Designing a nanobody against a Chitinimonas isomerase

Let us begin with a proline. It lies in a helical stretch of our target, 5-carboxymethyl-2-hydroxymuconate isomerase from Chitinimonas. That is an unusual home for a residue with no backbone amide hydrogen to donate, and its ring offers a small nonpolar surface to an approaching protein. Our binder is a nanobody of 119 residues. All the structures I describe, and all the effects on binding, come from computational prediction and have not been measured in a laboratory.

Here is the target: MPHITLEYSDNLPDQPDFRALFAELHQALVSLGDVQVNDIKSRAIKLTDWYAGDGNPRHAFVHLKLYFINRRTDEFKRRALAVMQPIVAAHYATSLNERDCQLCFELVDIQGDYYAKIVSN

And here is the starting nanobody: QLQLVESGGGLVQPGGSLRLSCEASGSSISNDNVAWYRQAPGKQRELVAWISDEGDTRYADSVKGRFTISRDNAKNTVYLQMNSLRPEDTAIYYCAAEEKRGYIIRYHWGKGTPVTVSS

This is the structural model for those sequences.
Amino acid sequence: MPHITLEYSDNLPDQPDFRALFAELHQALVSLGDVQVNDIKSRAIKLTDWYAGDGNPRHAFVHLKLYFINRRTDEFKRRALAVMQPIVAAHYATSLNERDCQLCFELVDIQGDYYAKIVSN
Amino acid sequence: QLQLVESGGGLVQPGGSLRLSCEASGSSISNDNVAWYRQAPGKQRELVAWISDEGDTRYADSVKGRFTISRDNAKNTVYLQMNSLRPEDTAIYYCAAEEKRGYIIRYHWGKGTPVTVSS
């Protein structure tokens, strides 16, 4: 752990290179300290069935959820969200300009006693 | 209404230096995070450098050690010092301010200033 899940509406004009995006996000999180690059798993999920606000076709969204085990300070959590925002904004710059687009960022605390990982030898 | 104007771009030889300025008007950016982005023809826009309202900085790996972002809140201006320029630094450079209102962030983009690094 951590995990990143990025969900996005399928009407965005940007087509991010998700390998590049996630590599940048992983390095940004590592730069905070006390984060190991090989523990981070990221995925993007294209949404085909969605509805936003009043249904105006100009509405578009991206929702990034960042999962951490709940042992971090509030300051660490704020910094983690802050370092990802300009990176994601770069990859969706056209969408922010040409749509009513919202990039939403949420940190999700995971209870450490309810998370497990099996590693290979 | 917050407006950003970039300046300082131009043509420069490899190994040269340029200093970009992003001057804000209409409101103060002292409480905003500010970033420089760049976009080369046919490529995706990328984050180059970022500075928080508290002065923390981040850089793309491709520019670390060569570029320095700084802010002068008294002049409502953010700078990008670009040293040891390379042809791959050729792009339109954009300034953006992250205006925070609670959990909502508004991105305000400048129109860009072109930089060409060519021998």
């Amino acid at each position: 752990m951590p995990h990143i899940t990025l969900e996005y509406s399928d009407n965005l004009p940007d087509q991010p290179d998700f390998r590049a995006l996630f590599a940048e996000l992983h390095q940004a999180l590592v730069s905070l300290g006390d984060v190991q690059v090989n523990d981070i798993k990221s995925r993007a999920i294209k949404l085909t069935d969605w509805y936003a606000g009043d249904g105006n076709p100009r509405h578009a969204f991206v929702h990034l959820k960042l999962y951490f085990i709940n042992r971090r300070t509030d300051e660490f959590k704020r910094r983690a969200l802050a370092v990802m925002q300009p990176i994601v904004a770069a990859h969706y710059a056209t969408s922010l300009n040409e749509r009513d687009c919202q990039l939403c960022f949420e940190l999700v605390d995971i209870q450490g006693d309810y998370y497990a990982k099996i590693v290979s030898n | 209404q917050l407006q950003l104007v970039e300046s300082g771009g131009g043509l420069v030889q490899p190994g040269g230096s340029l200093r970009l300025s992003c001057e804000a008007s209409g409101s103060s950016i002292s409480n905003d995070n500010v970033a420089w982005y760049r976009q080369a023809p046919g490529k995706q826009r990328e984050l180059v450098a970022w500075i928080s309202d508290e002065g923390d900085t981040r850089y793309a790996d491709s520019v670390k050690g060569r570029f320095t972002i700084s802010r002068d809140n008294a002049k409502n201006t953010v700078y990008l010092q670009m040293n040891s320029l390379r042809p791959e630094d050729t792009a339109i450079y954009y300034c953006a301010a992250e205006e925070k209102r609670g959990y909502i962030i508004r991105y305000h983009w400048g129109k860009g200033t072109p930089v060409t690094v060519s021998s």

Residues are numbered sequentially along each chain, without an antibody numbering scheme. In the starting model, the target's Pro86 is surrounded by the binder's framework residues Tyr37 and Leu47 and by Trp50 of CDR2, the second of its variable loops. Tyr37 also hydrogen bonds to the proline's backbone and touches target Ala90. Binder Gln44 hydrogen bonds to target His91, while binder Arg45 and Trp109 lie against target Ala93. Binder Arg58 rests on target Ala28 and Val83, and binder Tyr107 on target Ala89.

Each variant is made from the best design so far, which I call the baseline, and is compared with it.

We first examine p.Tyr107Gly, in the binder's CDR3. Predicted binding to the target is greatly diminished. The tyrosine lies against target Ala89, and with glycine the nanobody can no longer be placed reliably. Glycine removes the side chain and also loosens the backbone, so either effect could be responsible. We keep the starting design.

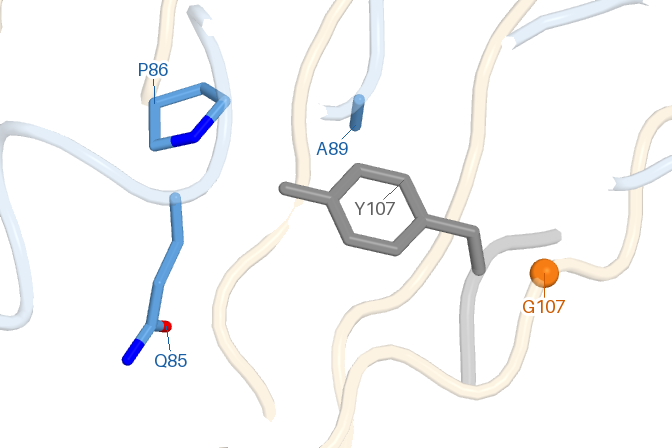
The p.Tyr107Gly mutation, with the old side chain in gray, the new residue in orange, and target Gln85, Pro86 and Ala89 in blue. The close-ups each come from a single predicted structure, whose polar contacts are dashed; the discussion ignores those that don't recur across predictions.

Next comes p.Glu98Val, also in CDR3. Predicted affinity for the target: much worse. The glutamate only grazes target Gln85 and Pro86, yet the valine variant has no dependable binding arrangement. Such light contacts do not explain so large a loss. Perhaps Glu98 supports the shape of its own loop. It stays in the baseline.

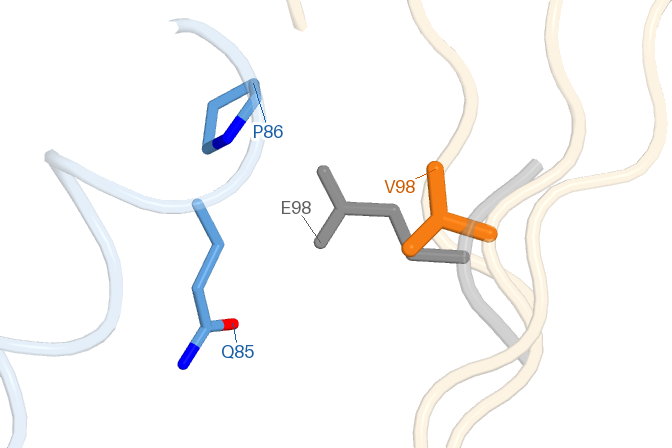
The p.Glu98Val mutation beside target Gln85 and Pro86.

Now consider the target with the p.Tyr107Glu variant, which is expected to associate far less readily than the baseline. A carboxylate replaces the ring that covers target Ala89, and the position of the binder becomes uncertain. An alanine's methyl group offers a charge nothing in exchange for lost water, so this spot plausibly prefers a nonpolar partner. We set the variant aside.

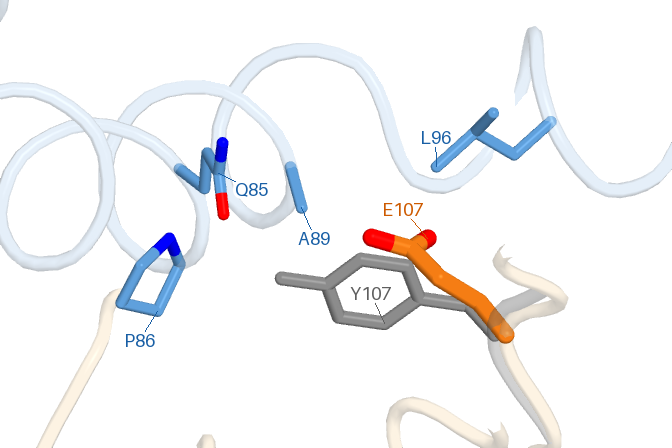
The p.Tyr107Glu variant laid onto the earlier design's pose, with target Gln85, Pro86, Ala89 and Leu96.

Turning to CDR2, the p.Arg58Lys variant's affinity is estimated to be far lower than the baseline's. Arginine lies across target Ala28 and Val83, whereas lysine yields no trustworthy complex to inspect. Both are positively charged, so I suspect shape matters: lysine is slimmer and lacks the flat guanidinium group that can cover a surface. The baseline is unchanged.

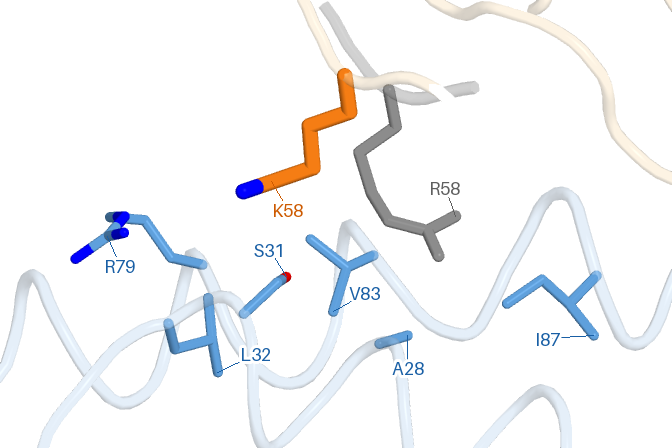
The p.Arg58Lys mutation among target Ala28, Ser31, Leu32, Arg79, Val83 and Ile87.

Modelled binding by the p.Trp50Gln variant, again in CDR2, trails that of the baseline by a wide margin. Tryptophan spreads its indole over target Ala82 and Pro86. With glutamine, the model cannot settle on a placement. A smaller, polar side chain is probably a poor cover for this nonpolar patch, and we keep Trp50.

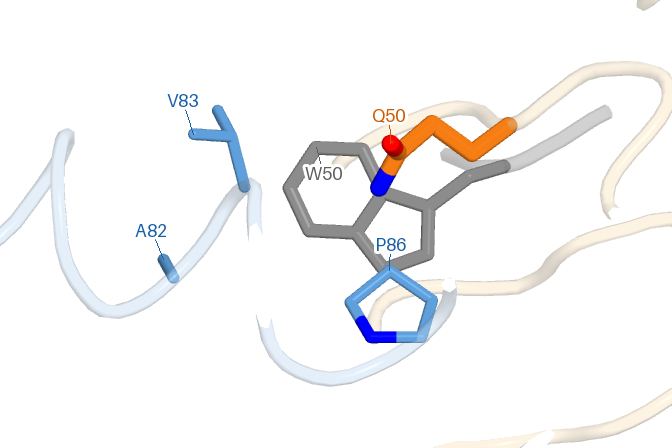
The p.Trp50Gln mutation facing target Ala82, Val83 and Pro86.

Here we examine p.Tyr107Phe. Predicted binding is enhanced by it. Tyrosine contacts target Ala89, and phenylalanine contacts both Ala89 and Pro86. Elsewhere, binder Arg58 gains a hydrogen bond to target Ser31, while binder Gln44 loses its bond to the backbone of target His91. Taken with glycine and glutamate, this suggests that the position wants a ring, preferably without a polar tip. Phe107 joins the baseline.

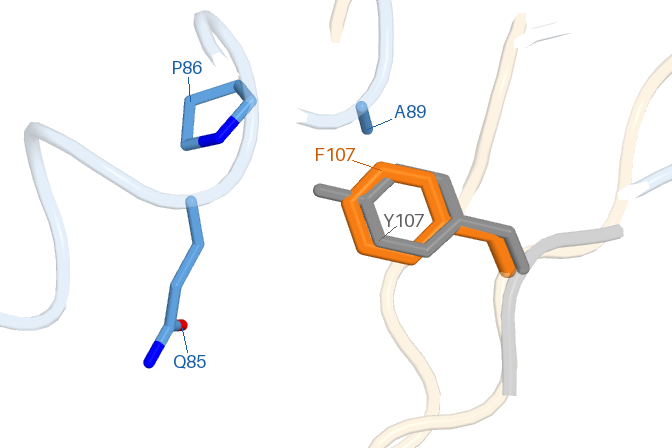
The p.Tyr107Phe mutation next to target Gln85, Pro86 and Ala89.

On to p.Asn31Ile, in CDR1. Computed affinity for the target: worse. Neither asparagine nor isoleucine touches the target consistently, so the contacts offer no explanation. We retain Asn31.

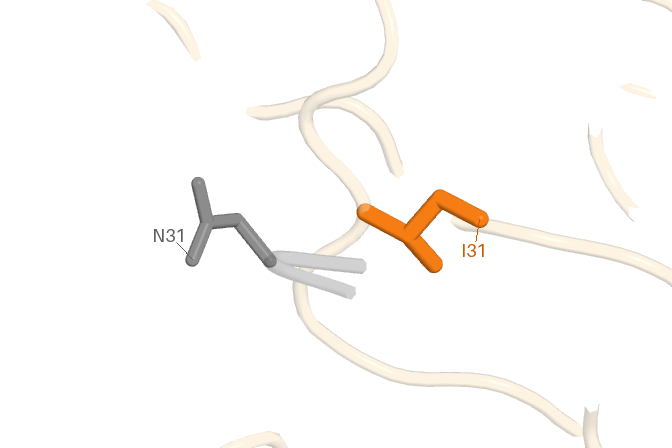
The p.Asn31Ile mutation, with no target residue near enough to draw.

Take the p.Ile105Asn variant, in CDR3, which is predicted to associate less readily than the baseline. Isoleucine just brushes target Gln85, and asparagine makes a hydrogen bond to it. Why would a new bond fail to help? Exposed amides already bond to water, so pairing them may gain little, and isoleucine may be doing something useful for the loop. Ile105 stays.

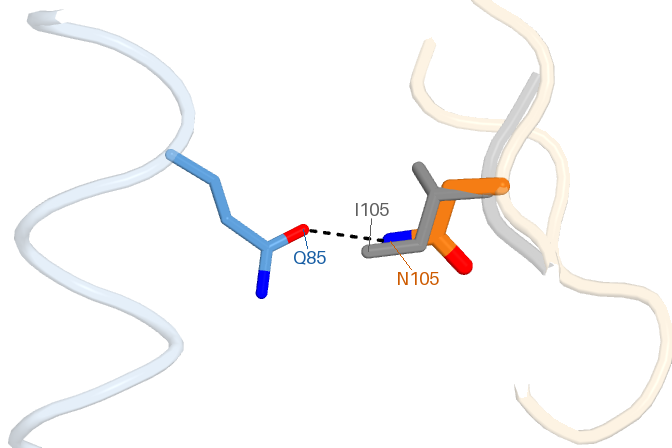
The p.Ile105Asn mutation beside target Gln85.

We return to p.Arg58Lys, now with Phe107 present. This variant's affinity is estimated to be far below the baseline's. Here arginine hydrogen bonds to target Ser31 and leans on Val83, and lysine again leaves the complex poorly defined. The earlier loss came without that hydrogen bond to break, so the bond is unlikely to be the whole explanation. The mutation is dropped.

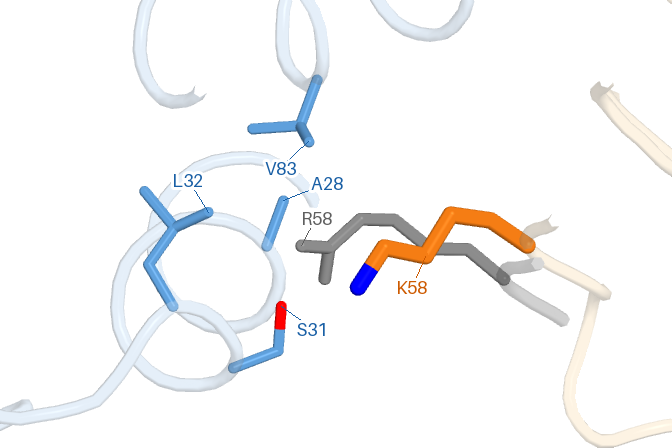
The p.Arg58Lys mutation with target Ala28, Ser31, Leu32 and Val83.

Computed binding by the p.Ile105Leu variant falls short of the baseline's. Leucine sits against target Gln85 more fully than isoleucine does, so once more added contact brings no benefit. Leucine and asparagine both lack isoleucine's branch at the beta carbon, next to the backbone, which might help hold CDR3 in shape. We stay with isoleucine.

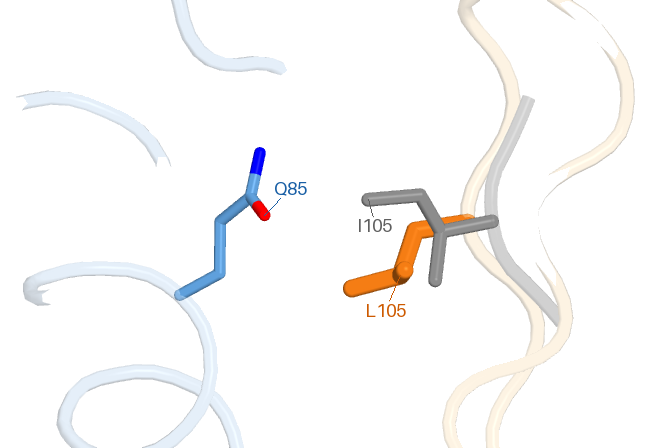
The p.Ile105Leu mutation alongside target Gln85.

Now we examine p.Ile105Val. Predicted binding is essentially unaffected. Valine, like isoleucine, only skims target Gln85, and it too is beta-branched. That fits the idea that local shape matters more here than contact with the target. With no clear gain, the baseline stands.

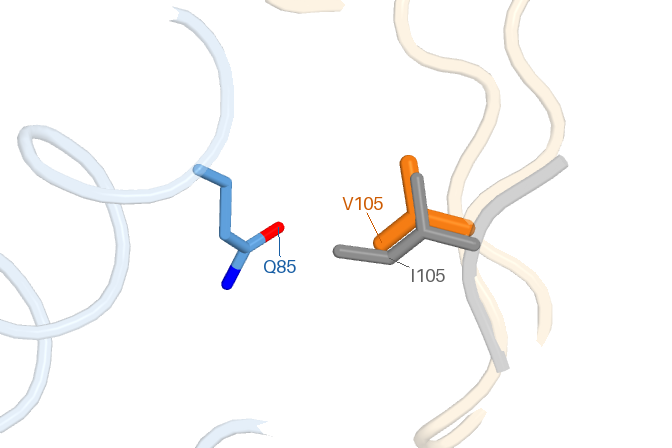
The p.Ile105Val mutation near target Gln85.

Next is p.Thr57Ile, in CDR2. Predicted affinity for the target: improved. Neither residue has a lasting contact with the target, so the interface does not tell us why. Trading a hydroxyl for hydrocarbon could influence how the loop presents neighbouring Arg58, but that is conjecture. The baseline now carries Ile57 and Phe107.

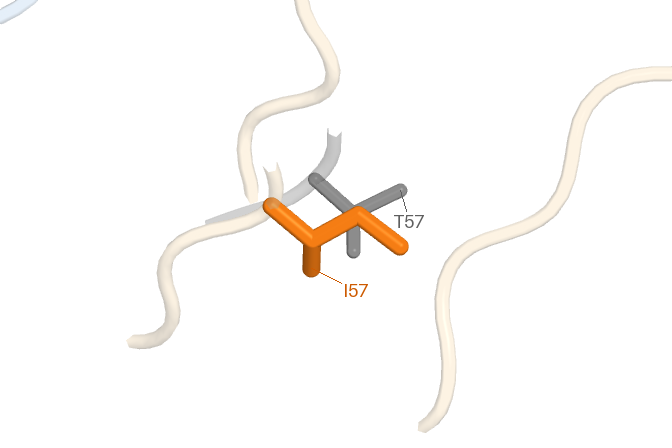
The p.Thr57Ile mutation, with no target residue within drawing range.

Consider the p.Glu54Asn variant, also in CDR2, which is expected to associate about as readily as the baseline. The glutamate forms a salt bridge with target Arg79 but also sits near the like charge of target Glu75. Asparagine engages neither consistently. An attraction and a repulsion disappear together, and they may roughly cancel. We keep Glu54.

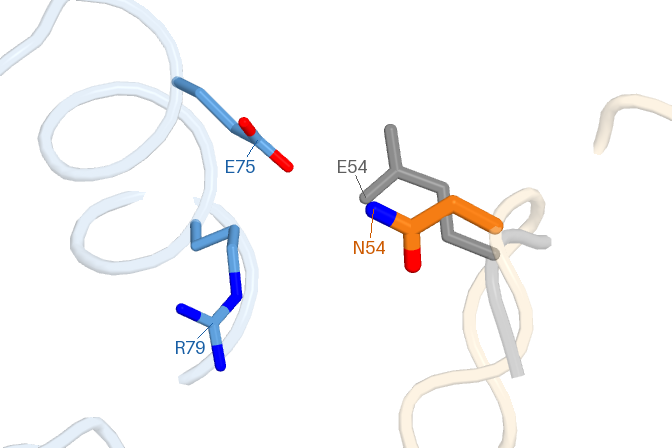
The p.Glu54Asn mutation with target Glu75 and Arg79.

The p.Phe107Tyr variant restores the original residue, and its affinity is estimated to be lower than the baseline's. Phenylalanine reaches target Pro86 and Ala89, while tyrosine keeps only Ala89. The same preference therefore appears with or without Ile57, supporting the inference that the hydroxyl is unwelcome on this nonpolar surface. Phe107 remains.

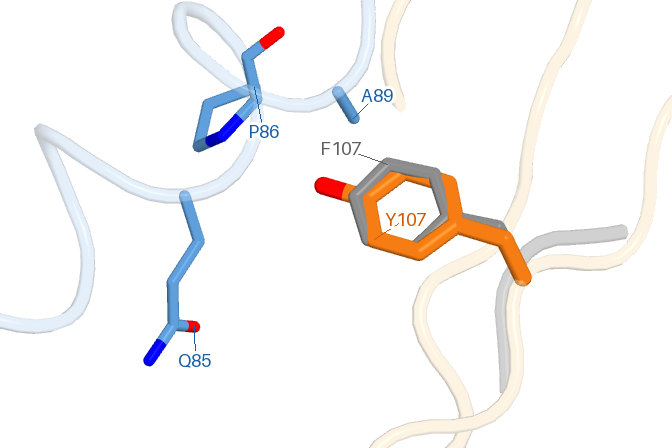
The p.Phe107Tyr mutation beside target Gln85, Pro86 and Ala89.

Modelled binding by the p.Arg58Leu variant surpasses that of the baseline. Leucine gives up arginine's charge and its hydrogen bond to target Ser31, but preserves the contacts with Ala28 and Val83. It seems that covering this nonpolar patch is what counts. Arginine can do it, slender and charged lysine apparently cannot, and leucine does it with no charge to accommodate. Leu58 enters the baseline.

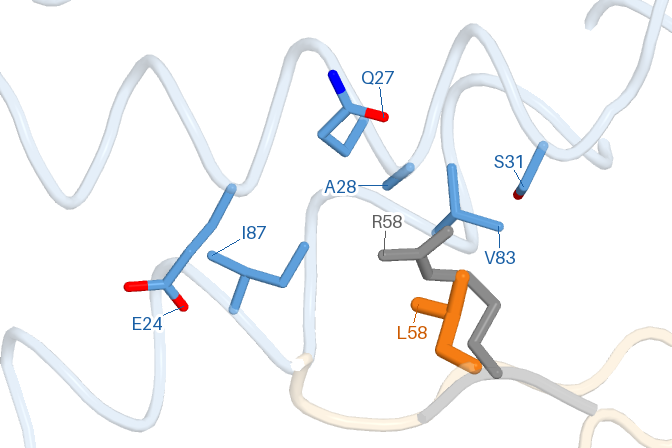
The p.Arg58Leu mutation among target Glu24, Gln27, Ala28, Ser31, Val83 and Ile87.

Here we examine p.Leu58Asp. Predicted binding is sharply diminished. Where leucine rests on target Ala28 and Val83, aspartate loses Val83 and scarcely reaches Ala28. The two side chains branch in a similar way, so the likely trouble is a smaller, strongly hydrated, charged group facing hydrocarbon. We keep leucine.

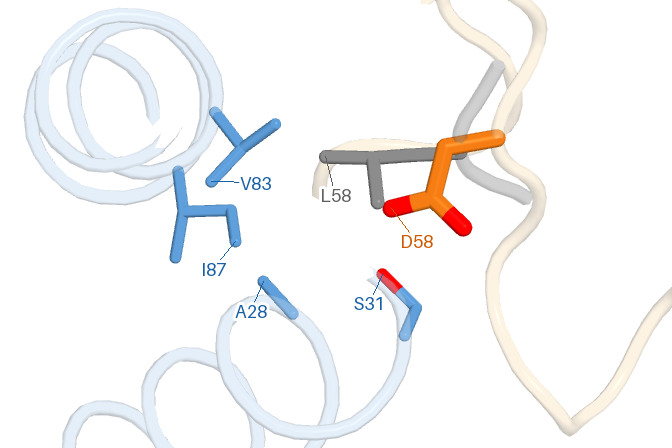
The p.Leu58Asp mutation facing target Ala28, Ser31, Val83 and Ile87.

The best design overall thus carries p.Thr57Ile, p.Arg58Leu and p.Tyr107Phe. It is predicted to bind far better than the starting nanobody, and its interface is modelled with confidence.

Here is its sequence: QLQLVESGGGLVQPGGSLRLSCEASGSSISNDNVAWYRQAPGKQRELVAWISDEGDILYADSVKGRFTISRDNAKNTVYLQMNSLRPEDTAIYYCAAEEKRGYIIRFHWGKGTPVTVSS

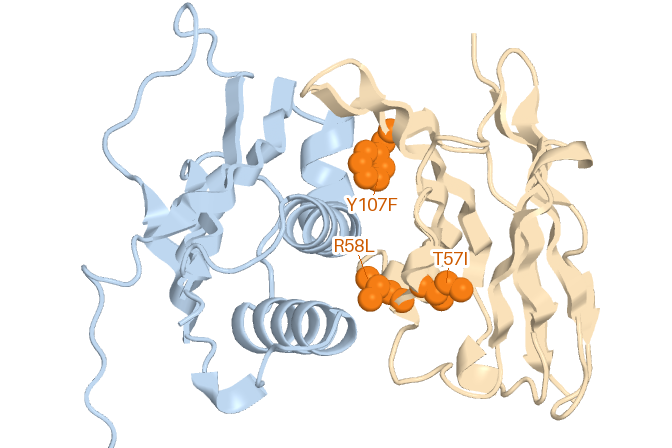
The whole final complex, with the target in pale blue, the binder in pale orange, and the side chains that differ from the start as orange spheres.

So what does this target want from a binder? The predictions favor nonpolar cover for the helical surface around its Pro86. On the binder, that means a broad aromatic at position 50, where tryptophan finally spans target Ala82, Val83 and Pro86. It means leucine at 58 against target Ala28 and Val83, and phenylalanine at 107 against target Ala89, although that ring's contact with Pro86 does not persist in the final model.

The binder's framework supplies further contacts: Tyr37 and Leu47 at target Pro86, Arg45 at target Ala93, and Gln44 at target His91, with its backbone hydrogen bond restored. Binder Asp56 now forms the salt bridge to target Arg79. None of these is mutated here, so their individual worth is untested.

Away from the main contacts, the predictions favor the binder's Asn31, Ile57 and Glu98, and a beta-branched residue at 105, while position 54 accepts either glutamate or asparagine. They argue against glutamine at 50, lysine or aspartate at 58, and glycine or glutamate at 107. They also warn against assuming that a conservative substitution is safe, or that an extra hydrogen bond makes a better design.